# Nanobody design against a Bacillaceae acyltransferase

Target, an acyltransferase from Bacillaceae (possibly a single domain of it): MHFELLLEAILGQREIIHELECSICGFNETYYRDPVTKQSIGRACKTCNFVQKFEGVKLAEERAS

Starting nanobody, numbered sequentially along the chain: QVQLVESGGGSVQAGGSLRLSCAASGRTSSIYLMAWFRQAPGKERENVAVINWSSGSTYYAESVKGRFTISRDNAKNTVYLQMNSLKPEDTAVYYCAAYSGSDNFYNLSLDDFYWGQGTQVTVSS

Co-folded model of the target and the binder:
């Protein structure tokens, strides 16, 4: 399974915040935070093979997808 | 615009070691990840090891953890896979792959990777 290892390589150590419906495929996408700092670090949809890594403080985009 | 050339494959007996090399050329400055995949006959191609090109952080599939080591030679734009304690189930074509990311969005479909030609590794019991 290639997605999980690549996801770890991009986001690193991560903790799930919640899941939302993926606007592209209708399946779930997962939102992640840094387990130490608790900062939001990214989101991913396994069905779409998609990862977004958040850069710093992107609060306006935090709940949009 | 990235070319990858693998080398180092061959036949060894179980318990043996091999070292694979993958030389990258072209627009290597845009490479974000380098990885090794493998594909045995009748099976899907699977990710074996990943190295983050900038940070040097490494990640391994559970089936090879503790036996395989991915590394990078920055001066040669080359990534290596040191394979120790080889088992017959490690027999496969090993592929070097590069992902050339440009921002914080990553499409991890295998179609978005650059691929080498593959090198055969055969482990006999």
């Amino acid at each position: 399974m290639h997605f999980e290892l690549l996801l770890e390589a991009i986001l690193g150590q991560r903790e799930i915040i919640h899941e939302l419906e993926c606007s592209i495929c209708g399946f779930n996408e997962t939102y992640y935070r840094d387990p130490v700092t608790k900062q939001s670090i990214g989101r991913a949809c396994k069905t779409c093979n998609f990862v977004q890594k958040f850069e710093g403080v992107k609060l306006a985009e935090e709940r949009a997808s | 615009q990235v070319q990858l050339v693998e080398s180092g494959g061959g036949s060894v007996q179980a318990g043996g070691s091999l070292r694979l090399s993958c030389a990258a050329s072209g627009r290597t400055s845009s490479i974000y990840l380098m990885a090794w995949f493998r594909q045995a006959p009748g099976k899907e191609r699977e990710n074996v090891a990943v190295i983050n090109w900038s940070s040097g952080s490494t990640y391994y599939a559970e089936s090879v953890k503790g036996r395989f080591t991915i590394s990078r030679d920055n001066a040669k734009n080359t990534v290596y896979l040191q394979m120790n304690s080889l088992k017959p189930e490690d027999t496969a074509v090993y592929y070097c792959a590069a992902y050339s990311g440009s921002d914080n969005f990553y499409n991890l479909s295998l179609d978005d990777f650059y691929w080498g030609q593959g090198t055969q590794v055969t482990v006999s019991s």

Nothing here was measured: all structures and effects on binding are computed predictions.

## 1. Tyr59→Lys, Phe105→Ser, Tyr106→Leu

The variant carrying Tyr59→Lys, Phe105→Ser and Tyr106→Leu was predicted to bind less strongly than the starting nanobody. In the starting complex, Tyr59 in CDR2 lay against the target's helical Leu5, Glu8 and Ala9. In CDR3, Phe105 rested on target Phe50 and Gln52, while Tyr106 touched Ile10 and Val51 and shared a backbone hydrogen bond with the latter.

The variant could not be placed on the target with confidence. Losing these aromatic rings probably cost nonpolar contact, but no single mutation could be blamed. The starting nanobody remained the working design.

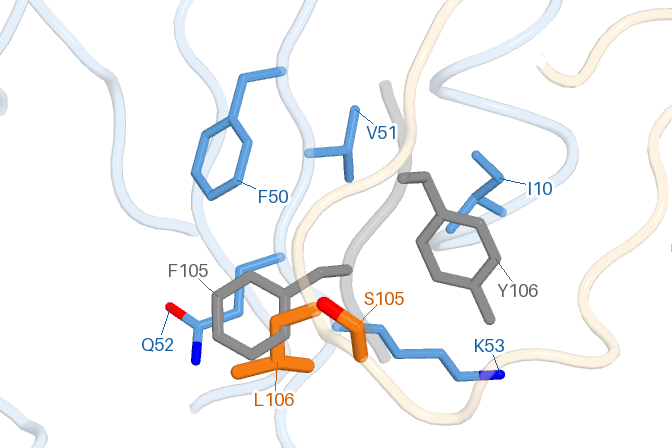
Tyr106→Leu and Phe105→Ser overlaid on the earlier pose, with old side chains in gray, new ones in orange and target Ile10, Phe50, Val51, Gln52 and Lys53 in blue. In every panel, a dashed line is a polar contact in that particular model; some don't hold up in repeat predictions, and the text doesn't count them.

## 2. Tyr59→Asp

The Tyr59→Asp variant bound the target worse, according to the prediction. Its position in the complex was uncertain. Aspartate is too short to replace the ring's coverage of target Leu5, Glu8 and Ala9, and it would bring a negative charge near Glu8. Either effect could have contributed, and Tyr59 was kept.

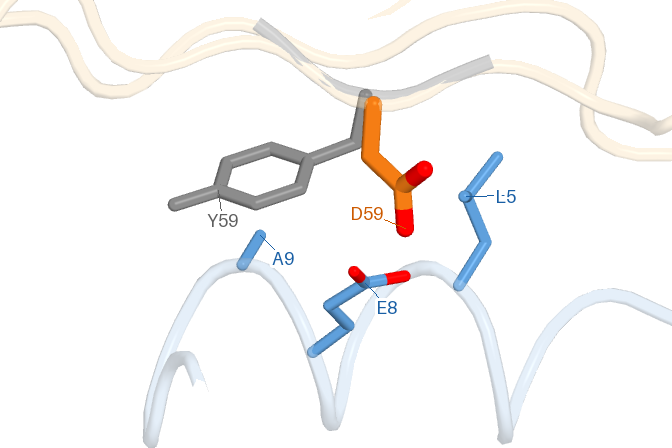
Tyr59→Asp superimposed on the earlier pose, beside target Leu5, Glu8 and Ala9.

## 3. Ser109→Gln

With Ser109→Gln in CDR3, predicted engagement with the target faded. Serine had only grazed target Asn49, and the glutamine variant had no reliable binding pose. A longer side chain may have been hard to accommodate there, although so faint an original contact explained little. The mutation was dropped.

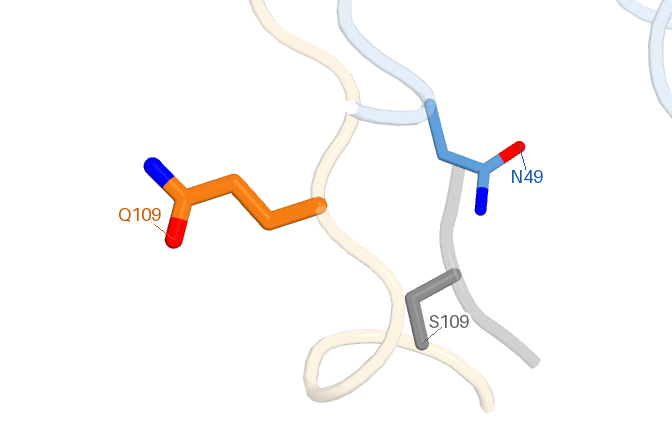
Ser109→Gln overlaid on the earlier pose, next to target Asn49.

## 4. Leu108→His

The modelled interaction of the Leu108→His variant lost strength against the working design. Leu108 in CDR3 had nestled among target Phe3, Leu6, Ile10 and Val51, with its backbone hydrogen-bonded to Asn49. No dependable pose emerged with histidine. Its polar ring nitrogens need hydrogen-bond partners, which this hydrophobic patch would probably struggle to supply. Leucine stayed.

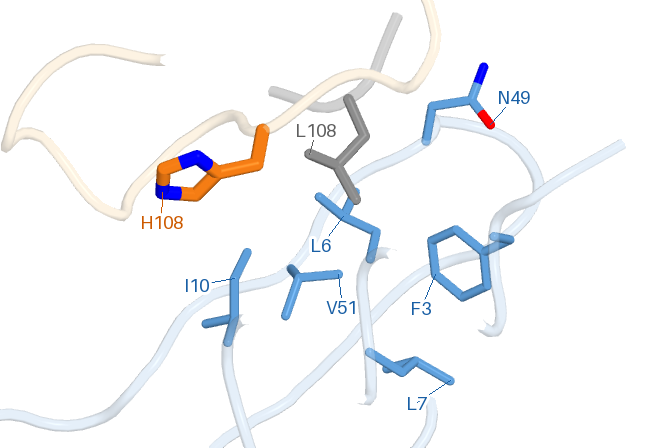
Leu108→His among target Phe3, Leu6, Leu7, Ile10, Asn49 and Val51.

## 5. Tyr106→Phe

Given Tyr106→Phe, the model expected improved binding. Phenylalanine preserved tyrosine's contacts with target Ile10 and Val51, including the backbone hydrogen bond to Val51, and also reached Lys53. Nearby, the binder's Leu108 lost touch with Val51.

The mutation removed only a hydroxyl group, so a plain aromatic ring seemed to suit these largely nonpolar surroundings better. This variant became the working design.

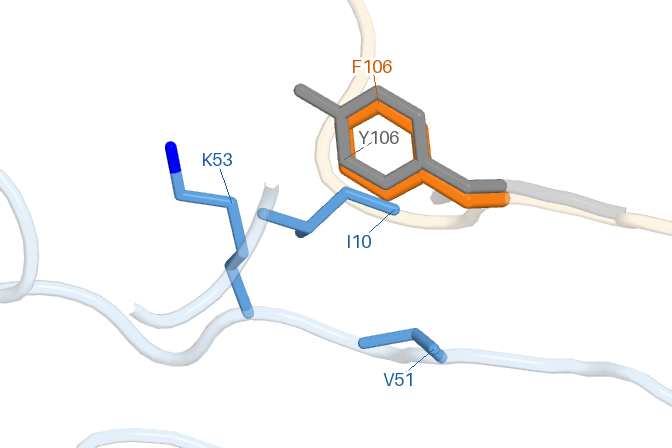
Tyr106→Phe with target Ile10, Val51 and Lys53.

## 6. Ser57→Arg

The Ser57→Arg variant was predicted to bind less strongly than the working design. Ser57 in CDR2 had made no lasting contact with the target, and with arginine the complex could not be modelled confidently. No lost contact accounted for the result, and the mutation was not adopted in this background.

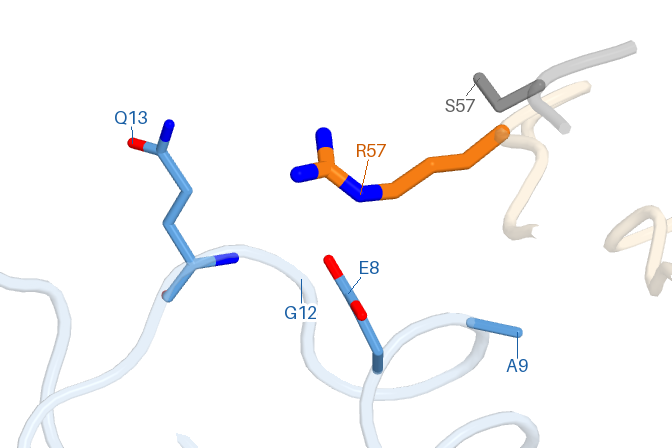
Ser57→Arg with target Glu8, Ala9, Gly12 and Gln13.

## 7. Tyr59→Asp, Phe105→Ser, Asn107→Trp

The variant combining Tyr59→Asp, Phe105→Ser and Asn107→Trp bound the target worse in the prediction. It gave up the ring on target Leu5, Glu8 and Ala9 and the ring on Phe50 and Gln52. It also put a bulky indole in CDR3 where Asn107 had just brushed target Cys48 and Asn49.

The resulting pose was unreliable. Tyr59→Asp had already been unfavorable alone and might have sufficed, leaving the effects of its companions unknown. None was carried forward.

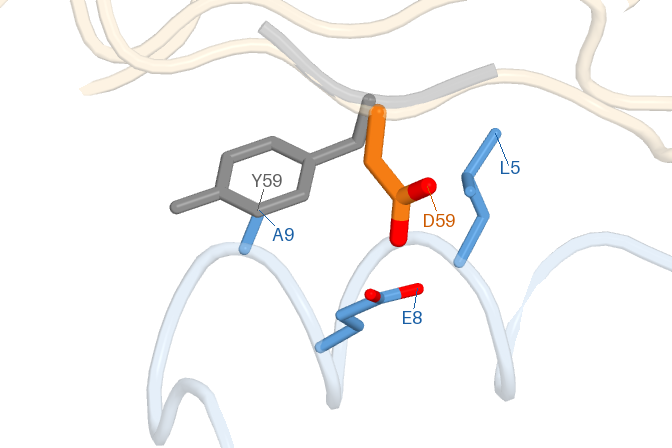
Tyr59→Asp laid onto the earlier pose, with target Leu5, Glu8 and Ala9.

## 8. Asn52→Lys

With Asn52→Lys in CDR2, predicted engagement with the target intensified. Asparagine had hydrogen-bonded to the backbone of target Ala9. Lysine kept that bond, packed against Ala9 and formed a salt bridge with target Glu61. Elsewhere in the binder, Tyr59 gained a hydrogen bond to Glu61, and Leu33 in CDR1 settled against target Leu6.

Lysine's length and positive charge apparently let it recruit an acidic partner without giving up the existing bond. The variant became the working design.

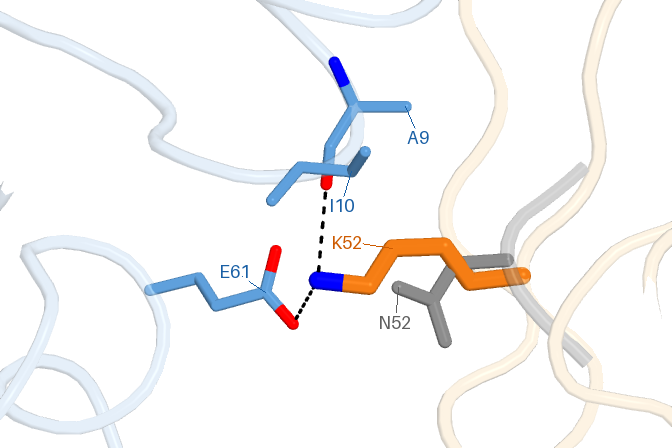
Asn52→Lys with target Ala9, Ile10 and Glu61.

## 9. Ser57→Arg, Ser100→Asn, Asn104→Gly

The modelled interaction of the variant with Ser57→Arg, Ser100→Asn and Asn104→Gly gained strength over the working design. Where Ser57 had scarcely reached target Glu61, arginine lay against it, made a salt bridge and hydrogen-bonded to its backbone. In CDR3, Gly104 kept the backbone hydrogen bond to target Lys53 but lost asparagine's packing there, while the neighboring Asp103 gained packing and a salt bridge with Lys53. Position 100 had no stable target contact before or after.

Ser57→Arg had been unfavorable alone in variant 6, so its value may have depended on Lys52 first engaging Glu61. Glycine may also have made room for Asp103. These possibilities were not separated, and all three mutations entered the working design.

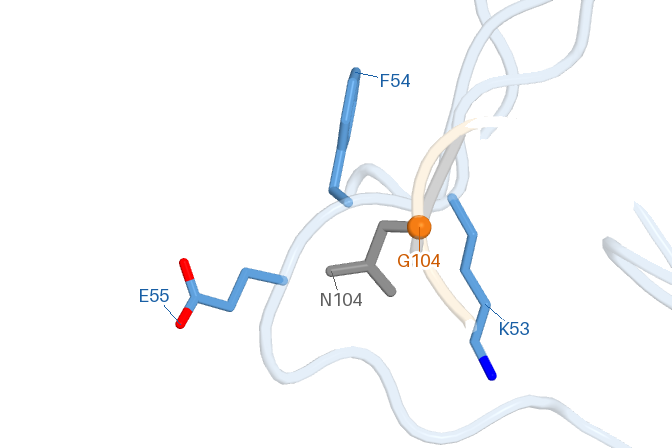
Asn104→Gly with target Lys53, Phe54 and Glu55.

## 10. Ser29→Phe, Leu108→Val, Asp112→Asn

Given Ser29→Phe, Leu108→Val and Asp112→Asn, the model expected improved binding. Neither position 29 in CDR1 nor position 112 in CDR3 touched the target consistently, before or after. Val108 retained leucine's packing on target Phe3 and Leu6 and its backbone hydrogen bond with Asn49, and now packed on Asn49 too. It lost contact with Ile10 and Val51, along with a hydrogen bond that Leu108's backbone had been making to target His2.

These contacts did not readily explain the gain. Valine's preference for extended backbones may have helped it pair with the target strand, but the other mutations could have acted indirectly. All three were carried forward.

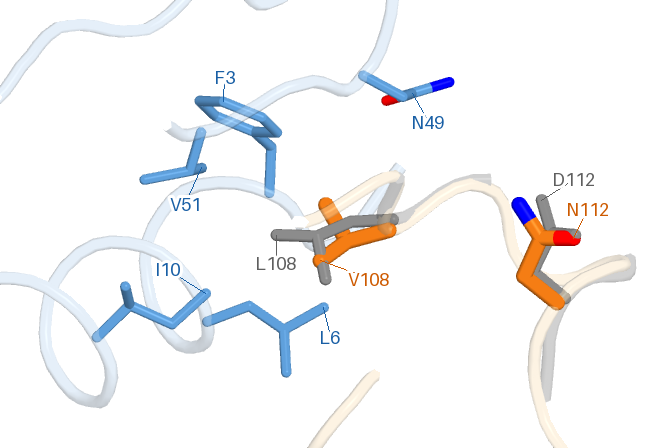
Leu108→Val and Asp112→Asn with target Phe3, Leu6, Ile10, Asn49 and Val51.

## 11. Lys52→Arg, Asp103→Ile, Phe106→Met

The variant with Lys52→Arg, Asp103→Ile and Phe106→Met was predicted to bind far less strongly than the working design. Arg52 kept the hydrogen bond to the backbone of target Ala9 but lost both the packing there and the salt bridge with Glu61. Ile103 made none of aspartate's contacts with target Lys53. Met106 still touched Ile10 and held the backbone bond to Val51, but no longer packed on Val51.

The loss of charge pairing in both CDR2 and CDR3 was a plausible cause, though individual contributions were unresolved. Keeping a positive charge at position 52 had not been enough to keep its salt bridge. The variant was set aside.

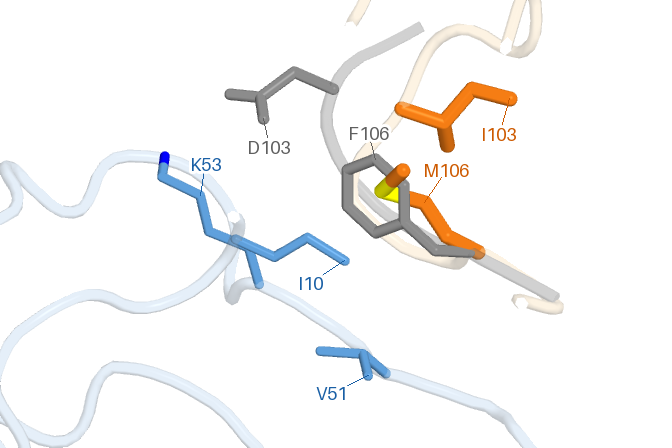
Phe106→Met and Asp103→Ile with target Ile10, Val51 and Lys53.

## 12. Val50→Ile

The Val50→Ile variant bound the target about equally well in the prediction. In the working design, Val50 in CDR2 touched only target Leu5, whereas isoleucine also reached Leu6 and Ala9. The helix face seemed to accept either branched hydrophobic residue, but wider contact brought no evident advantage, and valine was retained.

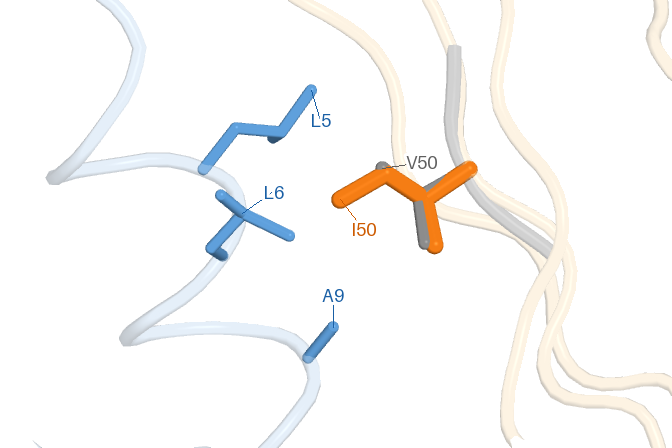
Val50→Ile against target Leu5, Leu6 and Ala9.

## 13. Gly104→Tyr, Phe106→Pro, Phe113→Tyr

With Gly104→Tyr, Phe106→Pro and Phe113→Tyr, predicted engagement with the target faded sharply. Gly104 and Phe106 had made backbone hydrogen bonds to target Lys53 and Val51, respectively, with Phe106 also covering Ile10 and Val51. Phe113 in CDR3 had rested on target Leu6.

The variant had no trustworthy pose. Proline lacks a backbone NH and disrupts strand pairing, which made it a natural suspect, but added bulk at 104 or a hydroxyl near Leu6 could also have mattered. The working design was unchanged.

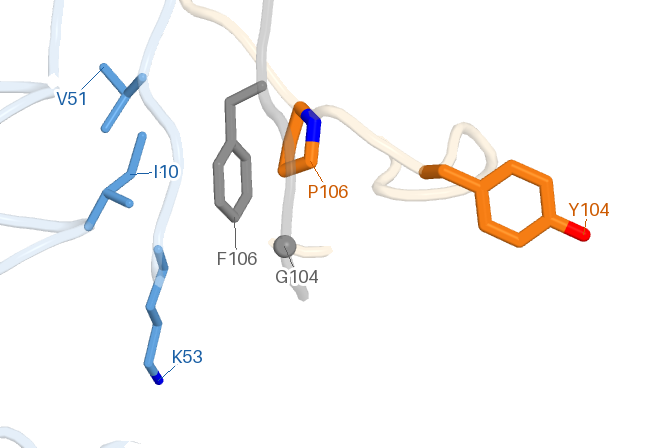
Phe106→Pro and Gly104→Tyr overlaid on the earlier pose, with target Ile10, Val51 and Lys53.

## 14. Tyr32→Ile

The modelled interaction of the Tyr32→Ile variant lost strength against the working design. Tyr32 in CDR1 had made glancing contact with target Ile10, and isoleucine made no persistent contact at all. The binder's Asp103 also stopped packing on target Lys53, suggesting that the tyrosine might have helped position CDR3. Tyr32 was kept.

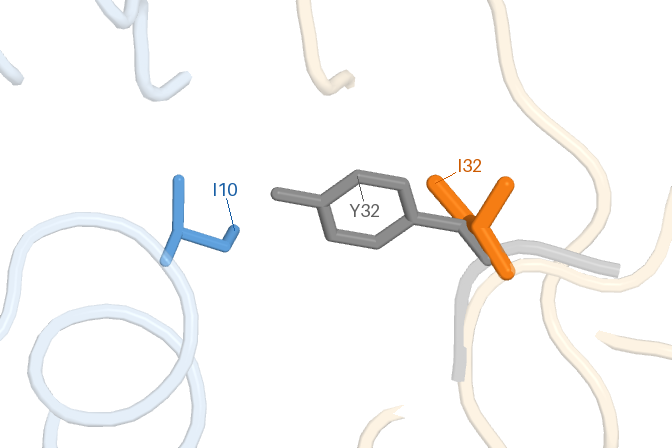
Tyr32→Ile near target Ile10.

## 15. Tyr59→Ala, Gly104→Arg, Phe106→Met

Given Tyr59→Ala, Gly104→Arg and Phe106→Met, the model expected greatly diminished binding. Ala59 still touched target Leu5 and Glu8 but lost Ala9 and the hydrogen bond to Glu61. Arg104 kept the backbone bond to Lys53 and added packing and a salt bridge with target Glu55. Met106 preserved phenylalanine's contacts with Ile10 and Val51.

Other binder residues shifted: Leu33 reached target Ile10, Val50 reached Leu6, and Lys52 gained a hydrogen bond to the Ile10 backbone while losing its packing on Ala9. The new contacts apparently did not compensate for the missing aromatic rings, though a cost from Arg104 could not be excluded. None of the mutations was retained.

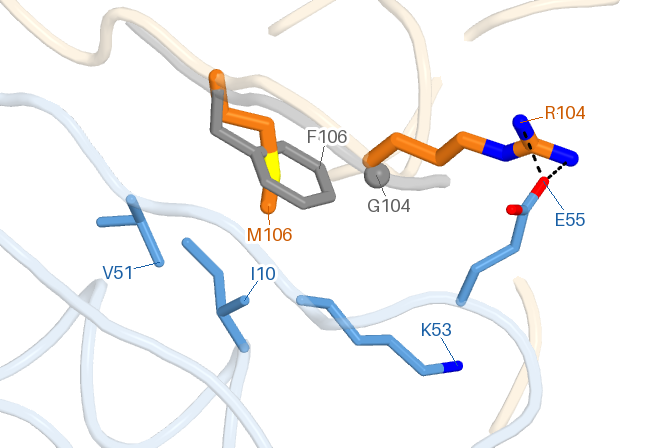
Phe106→Met and Gly104→Arg with target Ile10, Val51, Lys53 and Glu55.

## 16. Asn107→Gln

The Asn107→Gln variant was predicted to bind far less strongly than the working design. Asparagine had only skimmed target Cys48 and Asn49, whereas glutamine hydrogen-bonded to the Cys48 backbone and packed on Asn49. However, the binder's Asp103 lost both its packing and its salt bridge with target Lys53. The extra methylene may have shifted CDR3, gaining local contact at the expense of a more valuable one along the loop. Asn107 stayed.

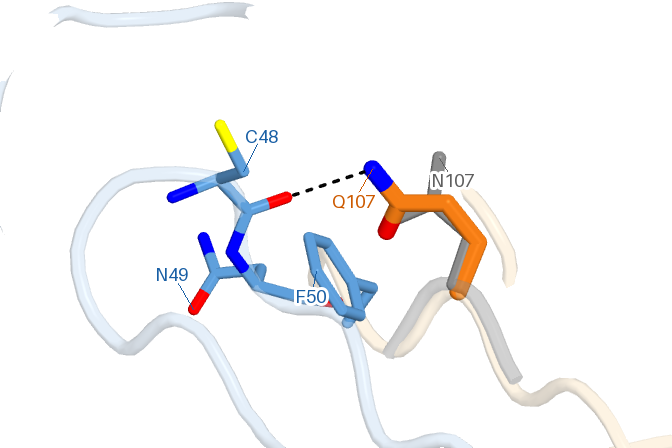
Asn107→Gln with target Cys48, Asn49 and Phe50.

## Final design

Variant 10 was the best overall, carrying Ser29→Phe, Asn52→Lys, Ser57→Arg, Ser100→Asn, Asn104→Gly, Tyr106→Phe, Leu108→Val and Asp112→Asn. It was predicted to bind far better than the starting nanobody, with moderate confidence in the modelled interface.

Final sequence: QVQLVESGGGSVQAGGSLRLSCAASGRTFSIYLMAWFRQAPGKERENVAVIKWSSGRTYYAESVKGRFTISRDNAKNTVYLQMNSLKPEDTAVYYCAAYNGSDGFFNVSLDNFYWGQGTQVTVSS

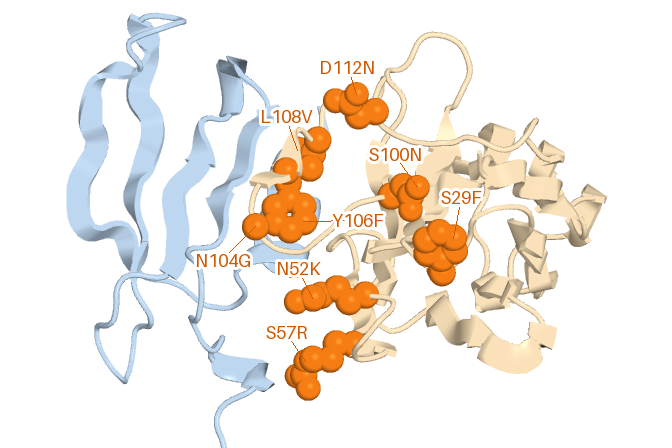
The final complex, with the target in pale blue, the nanobody in pale orange and side chains that differ from the start as orange spheres.

## What the predictions favored

The predictions favored a CDR3 paired with the target strand, through backbone hydrogen bonds from binder positions 104, 106 and 108 to Lys53, Val51 and Asn49. The preferred side chains were phenylalanine at 106, over target Ile10 and Val51, and leucine or valine at 108, against Phe3 and Leu6. Binder Phe105 covered target Phe50 and Gln52, though it was never changed alone.

The target's N-terminal helix suited nonpolar and aromatic partners: binder Tyr59, Leu33, Phe113 and valine or isoleucine at 50. Framework residues Phe37 and Asn47 lay against target His2. Complementary charges completed the interface, with binder Lys52 and Arg57 meeting target Glu61 and binder Asp103 meeting Lys53. Arg57 was favorable only in a combination that included Lys52.

The predictions argued against aspartate at 59, histidine at 108, glutamine at 107 or 109, and isoleucine at 32. Every combination that removed the ring at 59 or 106 also fared worse. Added contacts were no guarantee of stronger predicted binding, and the better designs kept the strand pairing, aromatic packing and salt bridges together.